A nanobody against a gammaproteobacterial cupin

The starting design was a nanobody of 120 residues, modelled with all three of its binding loops against a cupin from Gammaproteobacteria. All structures and outcomes described here were predicted by computation, and none was tested by experiment.

Target sequence, possibly one domain of the protein: MNLSVENLAQVFAVLKPDLSVQQVVNEPSLYADLDKNYAGFKDHVLIAVHDFTQDWPTWECHPAGDEIVVLLAGHCEFILKTDSGDQSLLLDQQGSYVVVPKGIWHTAKIATSAKVLFITPGENTQNAEQPESR

Starting nanobody: QVQLVESGGGLVQPGGSLRLSCAASGFAVGDNYMTWVRQAPGKGPEWIAVILRLGTIYRTDSTKGRFTISRDNAKNTLYLQMTSLKPEDTALYYCAKIVISHSHFEIDYRGPGTQVTVSS

Backbone model:
């Protein structure tokens, strides 16, 4: 049992299917190793904080569940690719959040900087430069 | 089994050119994000260029205009064309298959690398 204060930008949290938490250090290869270390990340949730100063180079989607995206500092614009077209959602107040529905491709535009909290069901997460509209 | 094998390194004089190759097996280079990275003695790794699945390229400023990443999907091979080589380009060059999450690039698999030495 580790009773210490951590920073989510440095030490991420993995919520396991049994609702216990595993802490993982944010180091190179963390995302590459998640599937290997957590049985394909089935029914797991990653809780992480990232800092951004540039637009995302790609789009992402999470087919296994909804993602919660919370602004902690700065400003950012999330663009969600919906059946009715791309929707722009501006996060401009601390504590503002968006639920990205499962399977919805999304990306971020960063005019200056943003600190963002992600709560992500990571199983089979996909990444693409230009997601198909099909 | 995923495997990456680099070739084409060697000794070259300043101003010269080299073409590095990275033969991949166990996955398709065209379906993945790929990169070239170099590591000089006593220094940390330096990302040179990234090629995305649809062909978009991101390059480091330090080699912009002299080094070109490309691929041949039919041969499952990644390339680095190097021109106007300088002594400071001396390093171990390796290719890697990478993943991207929340805009961060991470190495999934890398090859053992090929040595490039630029010396008069």
């Amino acid at each position: 049992m580790n009773l210490s204060v951590e920073n989510l930008a440095q030490v991420f949290a993995v919520l396991k299917p049994d609702l216990s938490v595993q802490q993982v250090v944010n180091e190179p290869s963390l995302y590459a190793d998640l599937d290997k270390n957590y049985a394909g990340f089935k029914d797991h949730v990653l809780i992480a904080v990232h800092d951004f100063t540039q637009d995302w180079p790609t789009w992402e989607c999470h087919p296994a569940g909804d993602e919660i995206v919370v602004l902690l500092a700065g400003h950012c614009e999330f663009i969600l690719k919906t059946d009715s077209g791309d929707q722009s959602l501006l996060l401009d107040q601390q504590g503002s959040y968006v639920v990205v529905p499962k399977g919805i491709w999304h990306t971020a535009k960063i005019a200056t900087s943003a600190k963002v909290l992600f709560i992500t069901p990571g199983e089979n997460t996909q990444n693409a430069e230009q997601p198909e509209s099909r | 089994q995923v495997q990456l094998v680099e070739s084409g390194g060697g000794l070259v004089q300043p101003g010269g050119s080299l073409r590095l190759s990275c033969a991949a097996s166990g996955f398709a280079v065209g379906d993945n994000y790929m990169t070239w990275v170099r590591q000089a003695p006593g220094k940390g790794p330096e990302w040179i260029a990234v090629i995305l699945r649809l062909g978009t390229i991101y390059r480091t400023d330090s080699t912009k205009g002299r080094f070109t990443i490309s691929r041949d999907n039919a041969k499952n091979t990644l390339y680095l064309q190097m021109t106007s080589l300088k002594p400071e380009d001396t390093a171990l060059y390796y290719c890697a298959k990478i993943v991207i999450s929340h805009s961060h690039f991470e190495i999934d698999y890398r090859g053992p690398g090929t040595q490039v030495t630029v010396s008069s």

Residues are numbered sequentially along each chain, not by an antibody scheme. The nanobody's CDR3 loop placed His102 among the target's His50, Trp56 and Phe118, and Glu106 against the target stretch from Ser29 to Ala32. Tyr33 of CDR1 and Leu52, Arg53 and Leu54 of CDR2 met another segment of the target, from Asn127 to Gln130.

The first variant changed Ser103 to Gly in CDR3 and ranked far better than the start. Serine had rested on the target's Phe52 and Trp56, whereas glycine only grazed Trp56, Pro57 and Glu60. The gains appeared in its neighbours: binder Ile100 settled on target Pro57, and binder His102 added packing on target Tyr31 and a hydrogen bond to Thr120. Glycine's small size and backbone freedom probably let the loop seat more closely. This variant became the current lead.

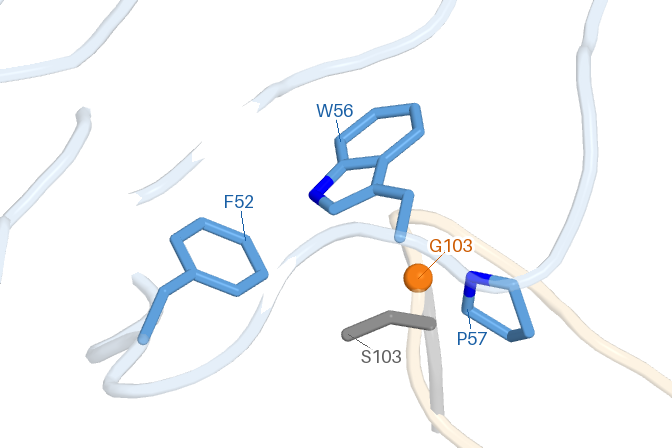
Ser103 to Gly, with the old side chain in gray, the new residue in orange and the target's Phe52, Trp56 and Pro57 in blue. Only one of the repeated predictions is pictured each time, with dashes for its possible hydrogen bonds; the discussion ignores those that don't recur across predictions.

With Gly103 carried forward, swapping Ile100 to His in CDR3 put the design far behind in the prediction. Isoleucine had lain against target Pro57 while its backbone hydrogen-bonded to target Asn127. The histidine variant could not be placed reliably, so its contacts are unknown, though a polar ring may be a poor substitute for a branched hydrocarbon beside proline.

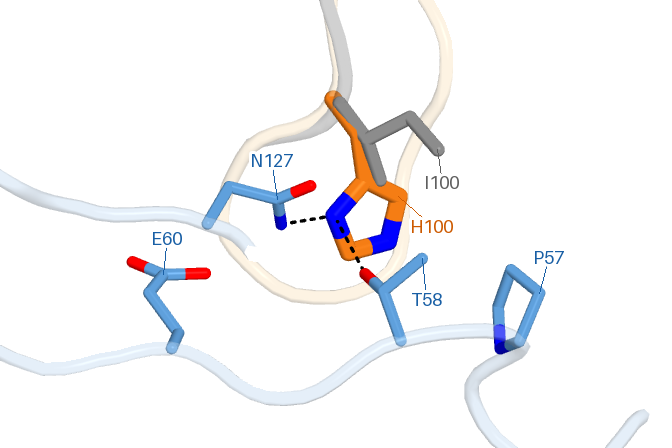
Ile100 to His, with the target's Pro57, Thr58, Glu60 and Asn127.

Changing His102 to Trp in CDR3 ranked worse than the current lead. Histidine had made hydrogen bonds to the target's Tyr31, Glu67 and Thr120. Tryptophan kept the Glu67 bond and a backbone bond to Glu60, and extended the packing to target Leu46, His62 and Thr120, but it lost the bonds to Tyr31 and Thr120. Broader contact apparently did not repay the loss of polar partners.

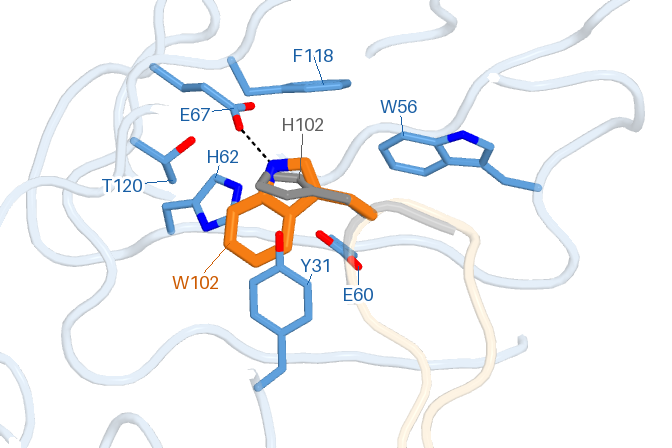
His102 to Trp, with target residues including Tyr31, Trp56, His62, Glu67 and Thr120.

The swap of Tyr58 to Val in CDR2 left the ranking about level. The tyrosine ring had leaned on target Pro57, which the shorter valine scarcely reached, and binder Asp108 also lost its contact with target Ala32. Neither contact seemed to contribute much. The current lead retained Tyr58.

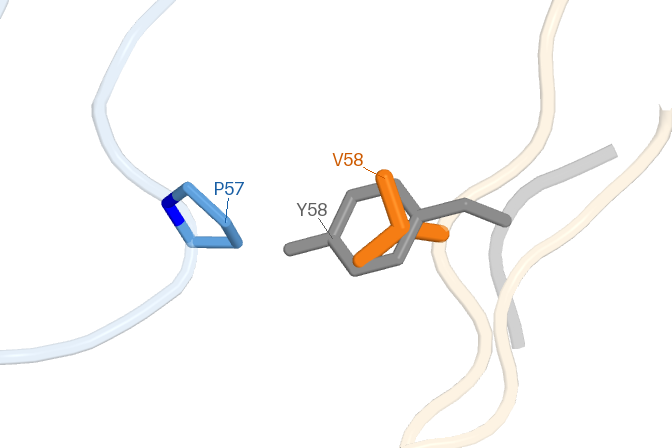
Tyr58 to Val, with the target's Pro57.

A variant taking Gly103 to Arg came out far behind. Glycine had only brushed the target's Trp56, Pro57 and Glu60, and with arginine there was no dependable model of the complex. Since serine had also ranked far below glycine, the likeliest reading was that this part of CDR3 had little room for a side chain, or needed a backbone shape that glycine adopts most easily.

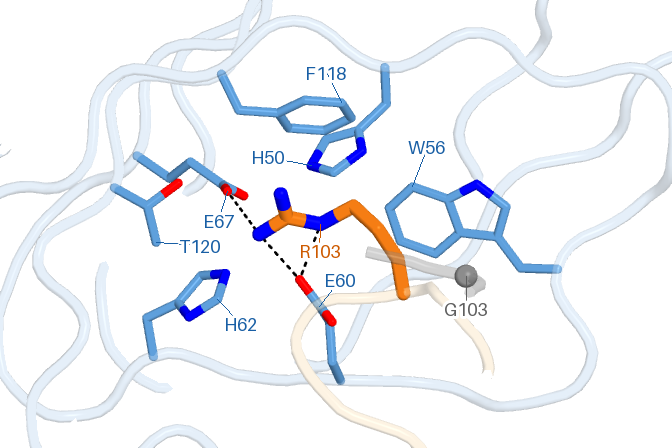
Gly103 to Arg, with target residues including His50, Trp56, Glu60 and Glu67.

In CDR2, changing Leu52 to Tyr ranked far worse. Leucine had packed against target Glu129, whose side chain offers a short hydrocarbon stretch below its charge. The prediction settled on no convincing arrangement for the tyrosine variant, so crowding by the longer, rigid ring was only a possible explanation.

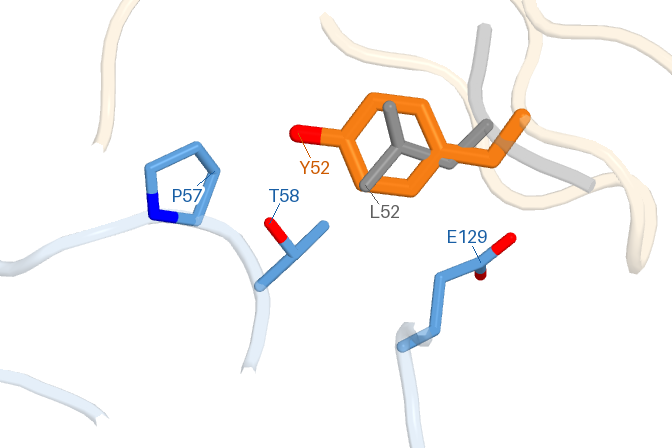
Leu52 to Tyr, with the target's Pro57, Thr58 and Glu129.

Swapping Tyr33 to Arg in CDR1 left the design far behind the current lead. Tyrosine had hydrogen-bonded to target Asn127 and lain against both Asn127 and Glu129. Arginine made only a bond to the Asn127 backbone, while binder Arg53 lost its own bond to that backbone. New packing by binder Ile100 on target Asn127 and binder His102 on target Thr120 did not compensate. The site appeared to suit a flat ring with a polar tip better than a flexible, charged chain.

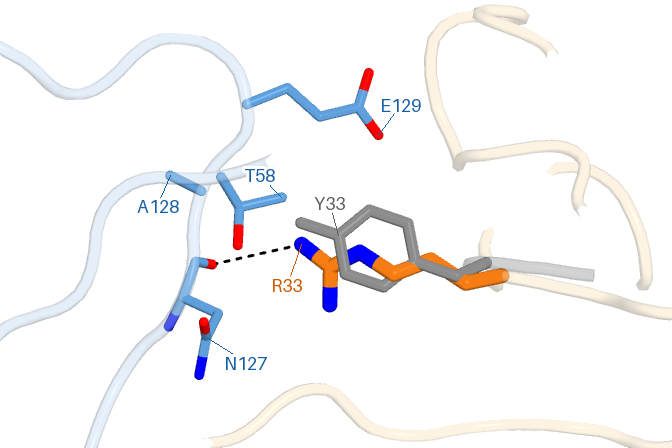
Tyr33 to Arg, with the target's Thr58, Asn127, Ala128 and Glu129.

The variant with Leu52 changed to Gly ranked far worse. Without the side chain, contact with target Glu129 almost vanished, and the surroundings shifted. Binder Tyr33 left target Asn127 for Thr58 and the Glu129 backbone, binder Thr56 gained a backbone bond to Glu129, and binder Ile100 came away from target Pro57. Together with the tyrosine result, this suggested that position 52 needed a medium-sized side chain to fill the space and keep its neighbours in place.

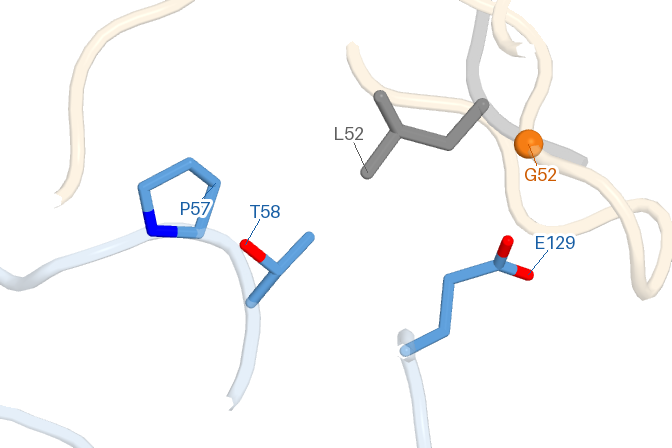
Leu52 to Gly, with the target's Pro57, Thr58 and Glu129.

When Ile107 was changed to Gln in CDR3, the design came out behind. Both residues made only glancing contact with the target's Ser29 and Ala32, so their own contacts did not explain the result. The adjacent binder Glu106 lost its hydrogen bond to the backbone of target Tyr31, which may indicate an indirect effect on the loop's shape.

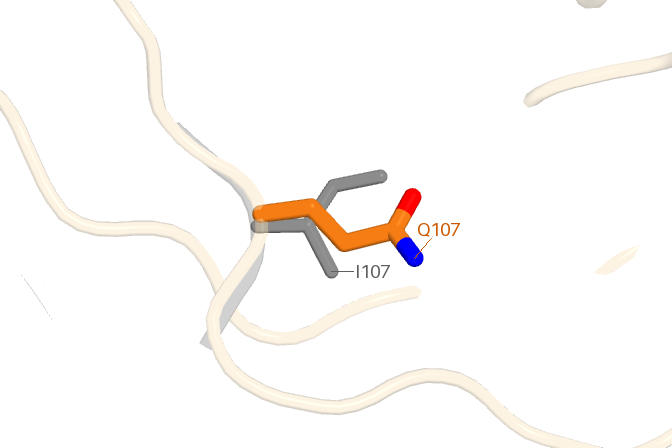
Ile107 to Gln, with no target residue near enough to be drawn.

Changing Phe105 to Tyr in CDR3 made no appreciable difference to the ranking. Either ring rested on target Pro57, a common pairing between aromatic side chains and proline, and binder His102 picked up packing on target Thr120. The added hydroxyl seemed tolerated but found no partner, and Phe105 stayed in the current lead.

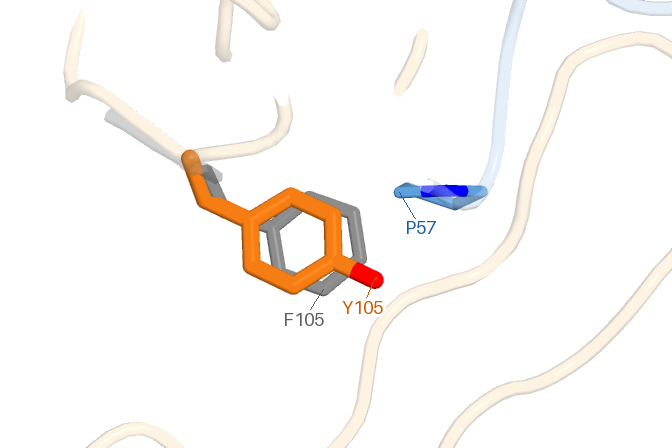
Phe105 to Tyr, with the target's Pro57.

The CDR2 swap of Arg53 to Tyr fell far behind in the prediction. Arginine had hydrogen-bonded to the backbone of target Asn127 and, through its own backbone, to target Glu129. Tyrosine made neither bond and hardly met Glu129. Binder Thr56 gained a bond to that glutamate, but binder Tyr33 no longer packed against it. A stiff ring probably could not reproduce the reach and hydrogen-bonding geometry of arginine.

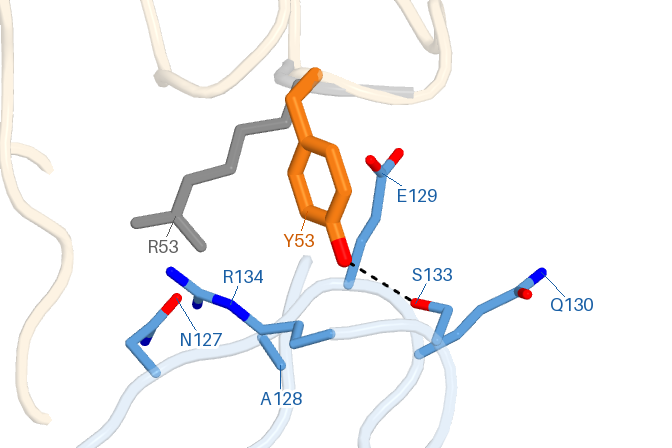
Arg53 to Tyr, with target residues including Asn127, Ala128, Glu129 and Gln130.

At the next position in CDR2, Leu54 to Glu ranked far worse. Leucine had covered the target's Glu129 and Gln130. Glutamate kept the backbone bond and the packing with Glu129, but lost Gln130 and set its negative charge close to that of Glu129. The backbones of binder Gly55 and Thr56 now bonded to Glu129 while that of Arg53 let go, and binder Tyr33 moved its bond to the target's Asn127 backbone and came off Glu129. Repulsion between the two acids was a plausible source of the disturbance.

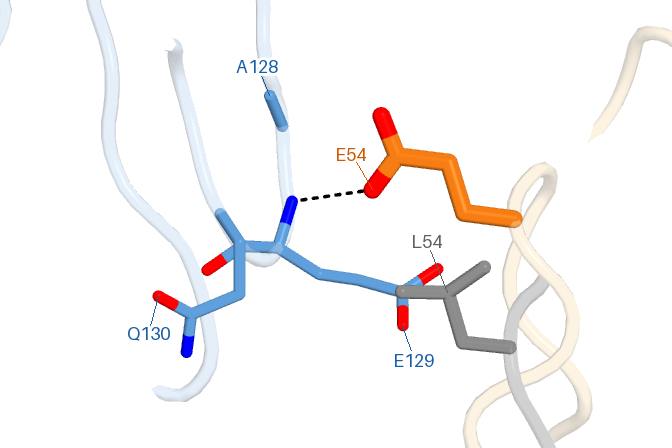
Leu54 to Glu, with the target's Ala128, Glu129 and Gln130.

A variant changing His102 to Leu came out behind the current lead. Leucine still fitted against the target's Tyr31, His50 and Phe118 and kept the backbone bond to Glu60. It lost contact with Trp56, however, and could not hydrogen-bond to Tyr31, Glu67 or Thr120. As with tryptophan, the result suggested that this pocket rewarded histidine's combination of a compact ring and polar nitrogens.

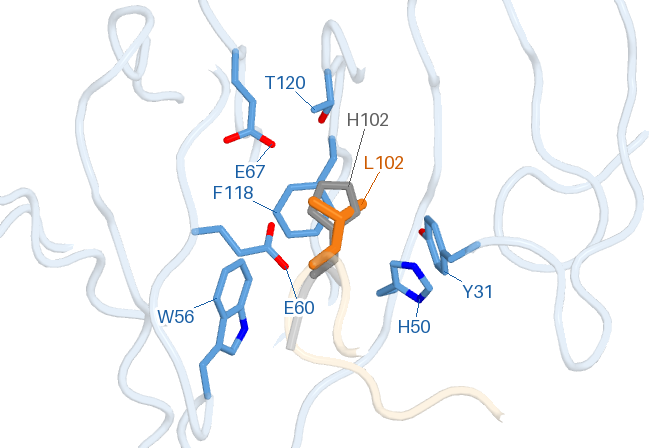
His102 to Leu, with target residues including Tyr31, His50, Trp56, Glu67 and Phe118.

With Arg53 swapped to His, the design ranked worse. Histidine preserved the backbone bond to target Glu129 but lost the bond to the backbone of target Asn127. As in the tyrosine variant, binder Thr56 bonded to Glu129 and binder Tyr33 stopped packing on it. The surviving backbone bond may explain why histidine cost less than tyrosine, while only arginine reached Asn127.

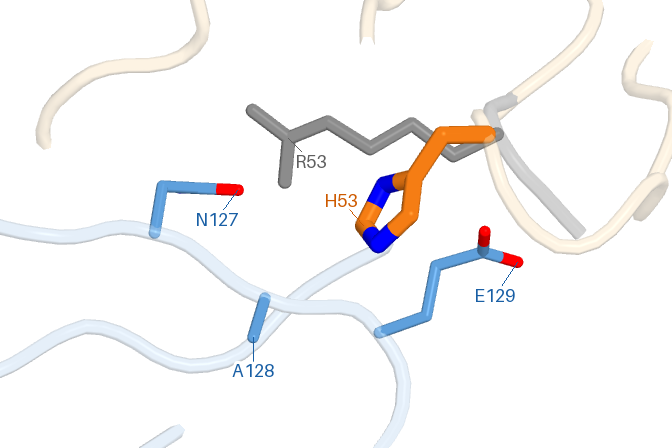
Arg53 to His, with the target's Asn127, Ala128 and Glu129.

Changing Glu106 to Tyr in CDR3 came out ahead in the prediction. Glutamate had touched the target's Ser29 and Tyr31 and bonded to the backbones of Leu30 and Tyr31. Tyrosine instead lay along Glu27, Pro28, Leu30 and Tyr31 and hydrogen-bonded to Asn26. Binder Ile107 gained a backbone-to-backbone bond with target Pro28. Binder Ser101 took over the bond to target Tyr31 as His102 left that residue and packed on target Thr120, and binder His104 lost its bond to target His50. The ring probably suited this partly nonpolar patch by covering more of it while still offering a polar tip. The swap was kept.

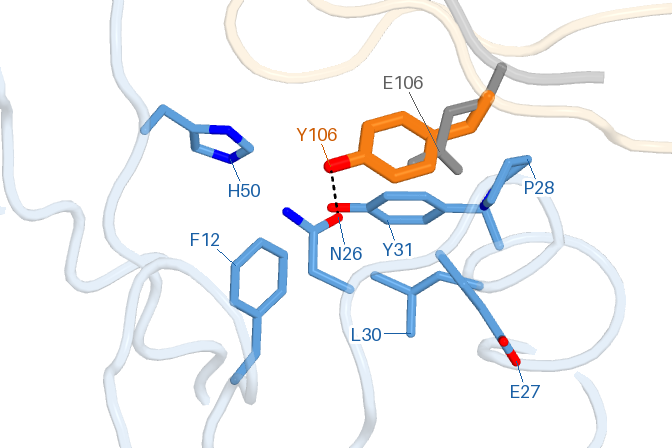
Glu106 to Tyr, with target residues including Asn26, Glu27, Pro28, Leu30 and Tyr31.

The best design overall combined Ser103 to Gly with Glu106 to Tyr. It ranked far better than the start, and its interface was predicted with confidence.

Final nanobody: QVQLVESGGGLVQPGGSLRLSCAASGFAVGDNYMTWVRQAPGKGPEWIAVILRLGTIYRTDSTKGRFTISRDNAKNTLYLQMTSLKPEDTALYYCAKIVISHGHFYIDYRGPGTQVTVSS

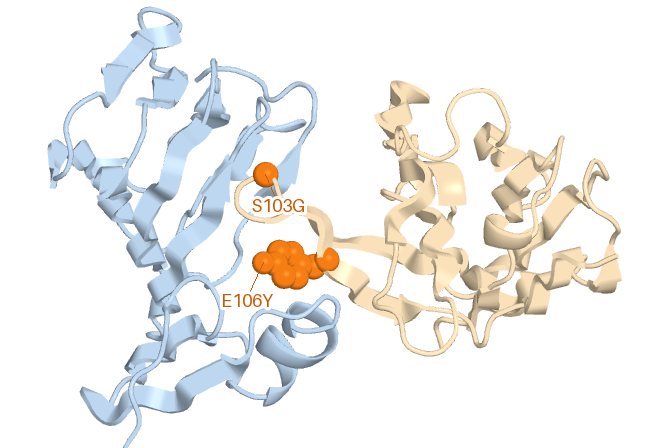
The whole final complex, with the target in pale blue, the binder in pale orange and the changed positions 103 and 106 as orange spheres.

Against this cupin, the predictions favored a binder with histidine at 102, packed among the target's His50, Trp56 and Phe118 and bonded to Glu67 and Thr120, and with glycine beside it at 103. They preferred isoleucine at 100, against target Pro57, and tyrosine at 106, along the target stretch from Asn26 to Tyr31. For the target segment from Asn127 to Gln130, they favored a hydrogen-bonding aromatic ring at binder position 33, medium-sized nonpolar side chains at 52 and 54, and the long reach of arginine at 53. Valine at 58 and tyrosine at 105 were tolerated without benefit.

The predictions weighed most heavily against serine or arginine at 103, histidine at 100, arginine at 33, a much larger or smaller residue at 52, tyrosine at 53 and a negative charge at 54 beside target Glu129. They also disfavored, less severely, tryptophan or leucine at 102, histidine at 53 and glutamine at 107.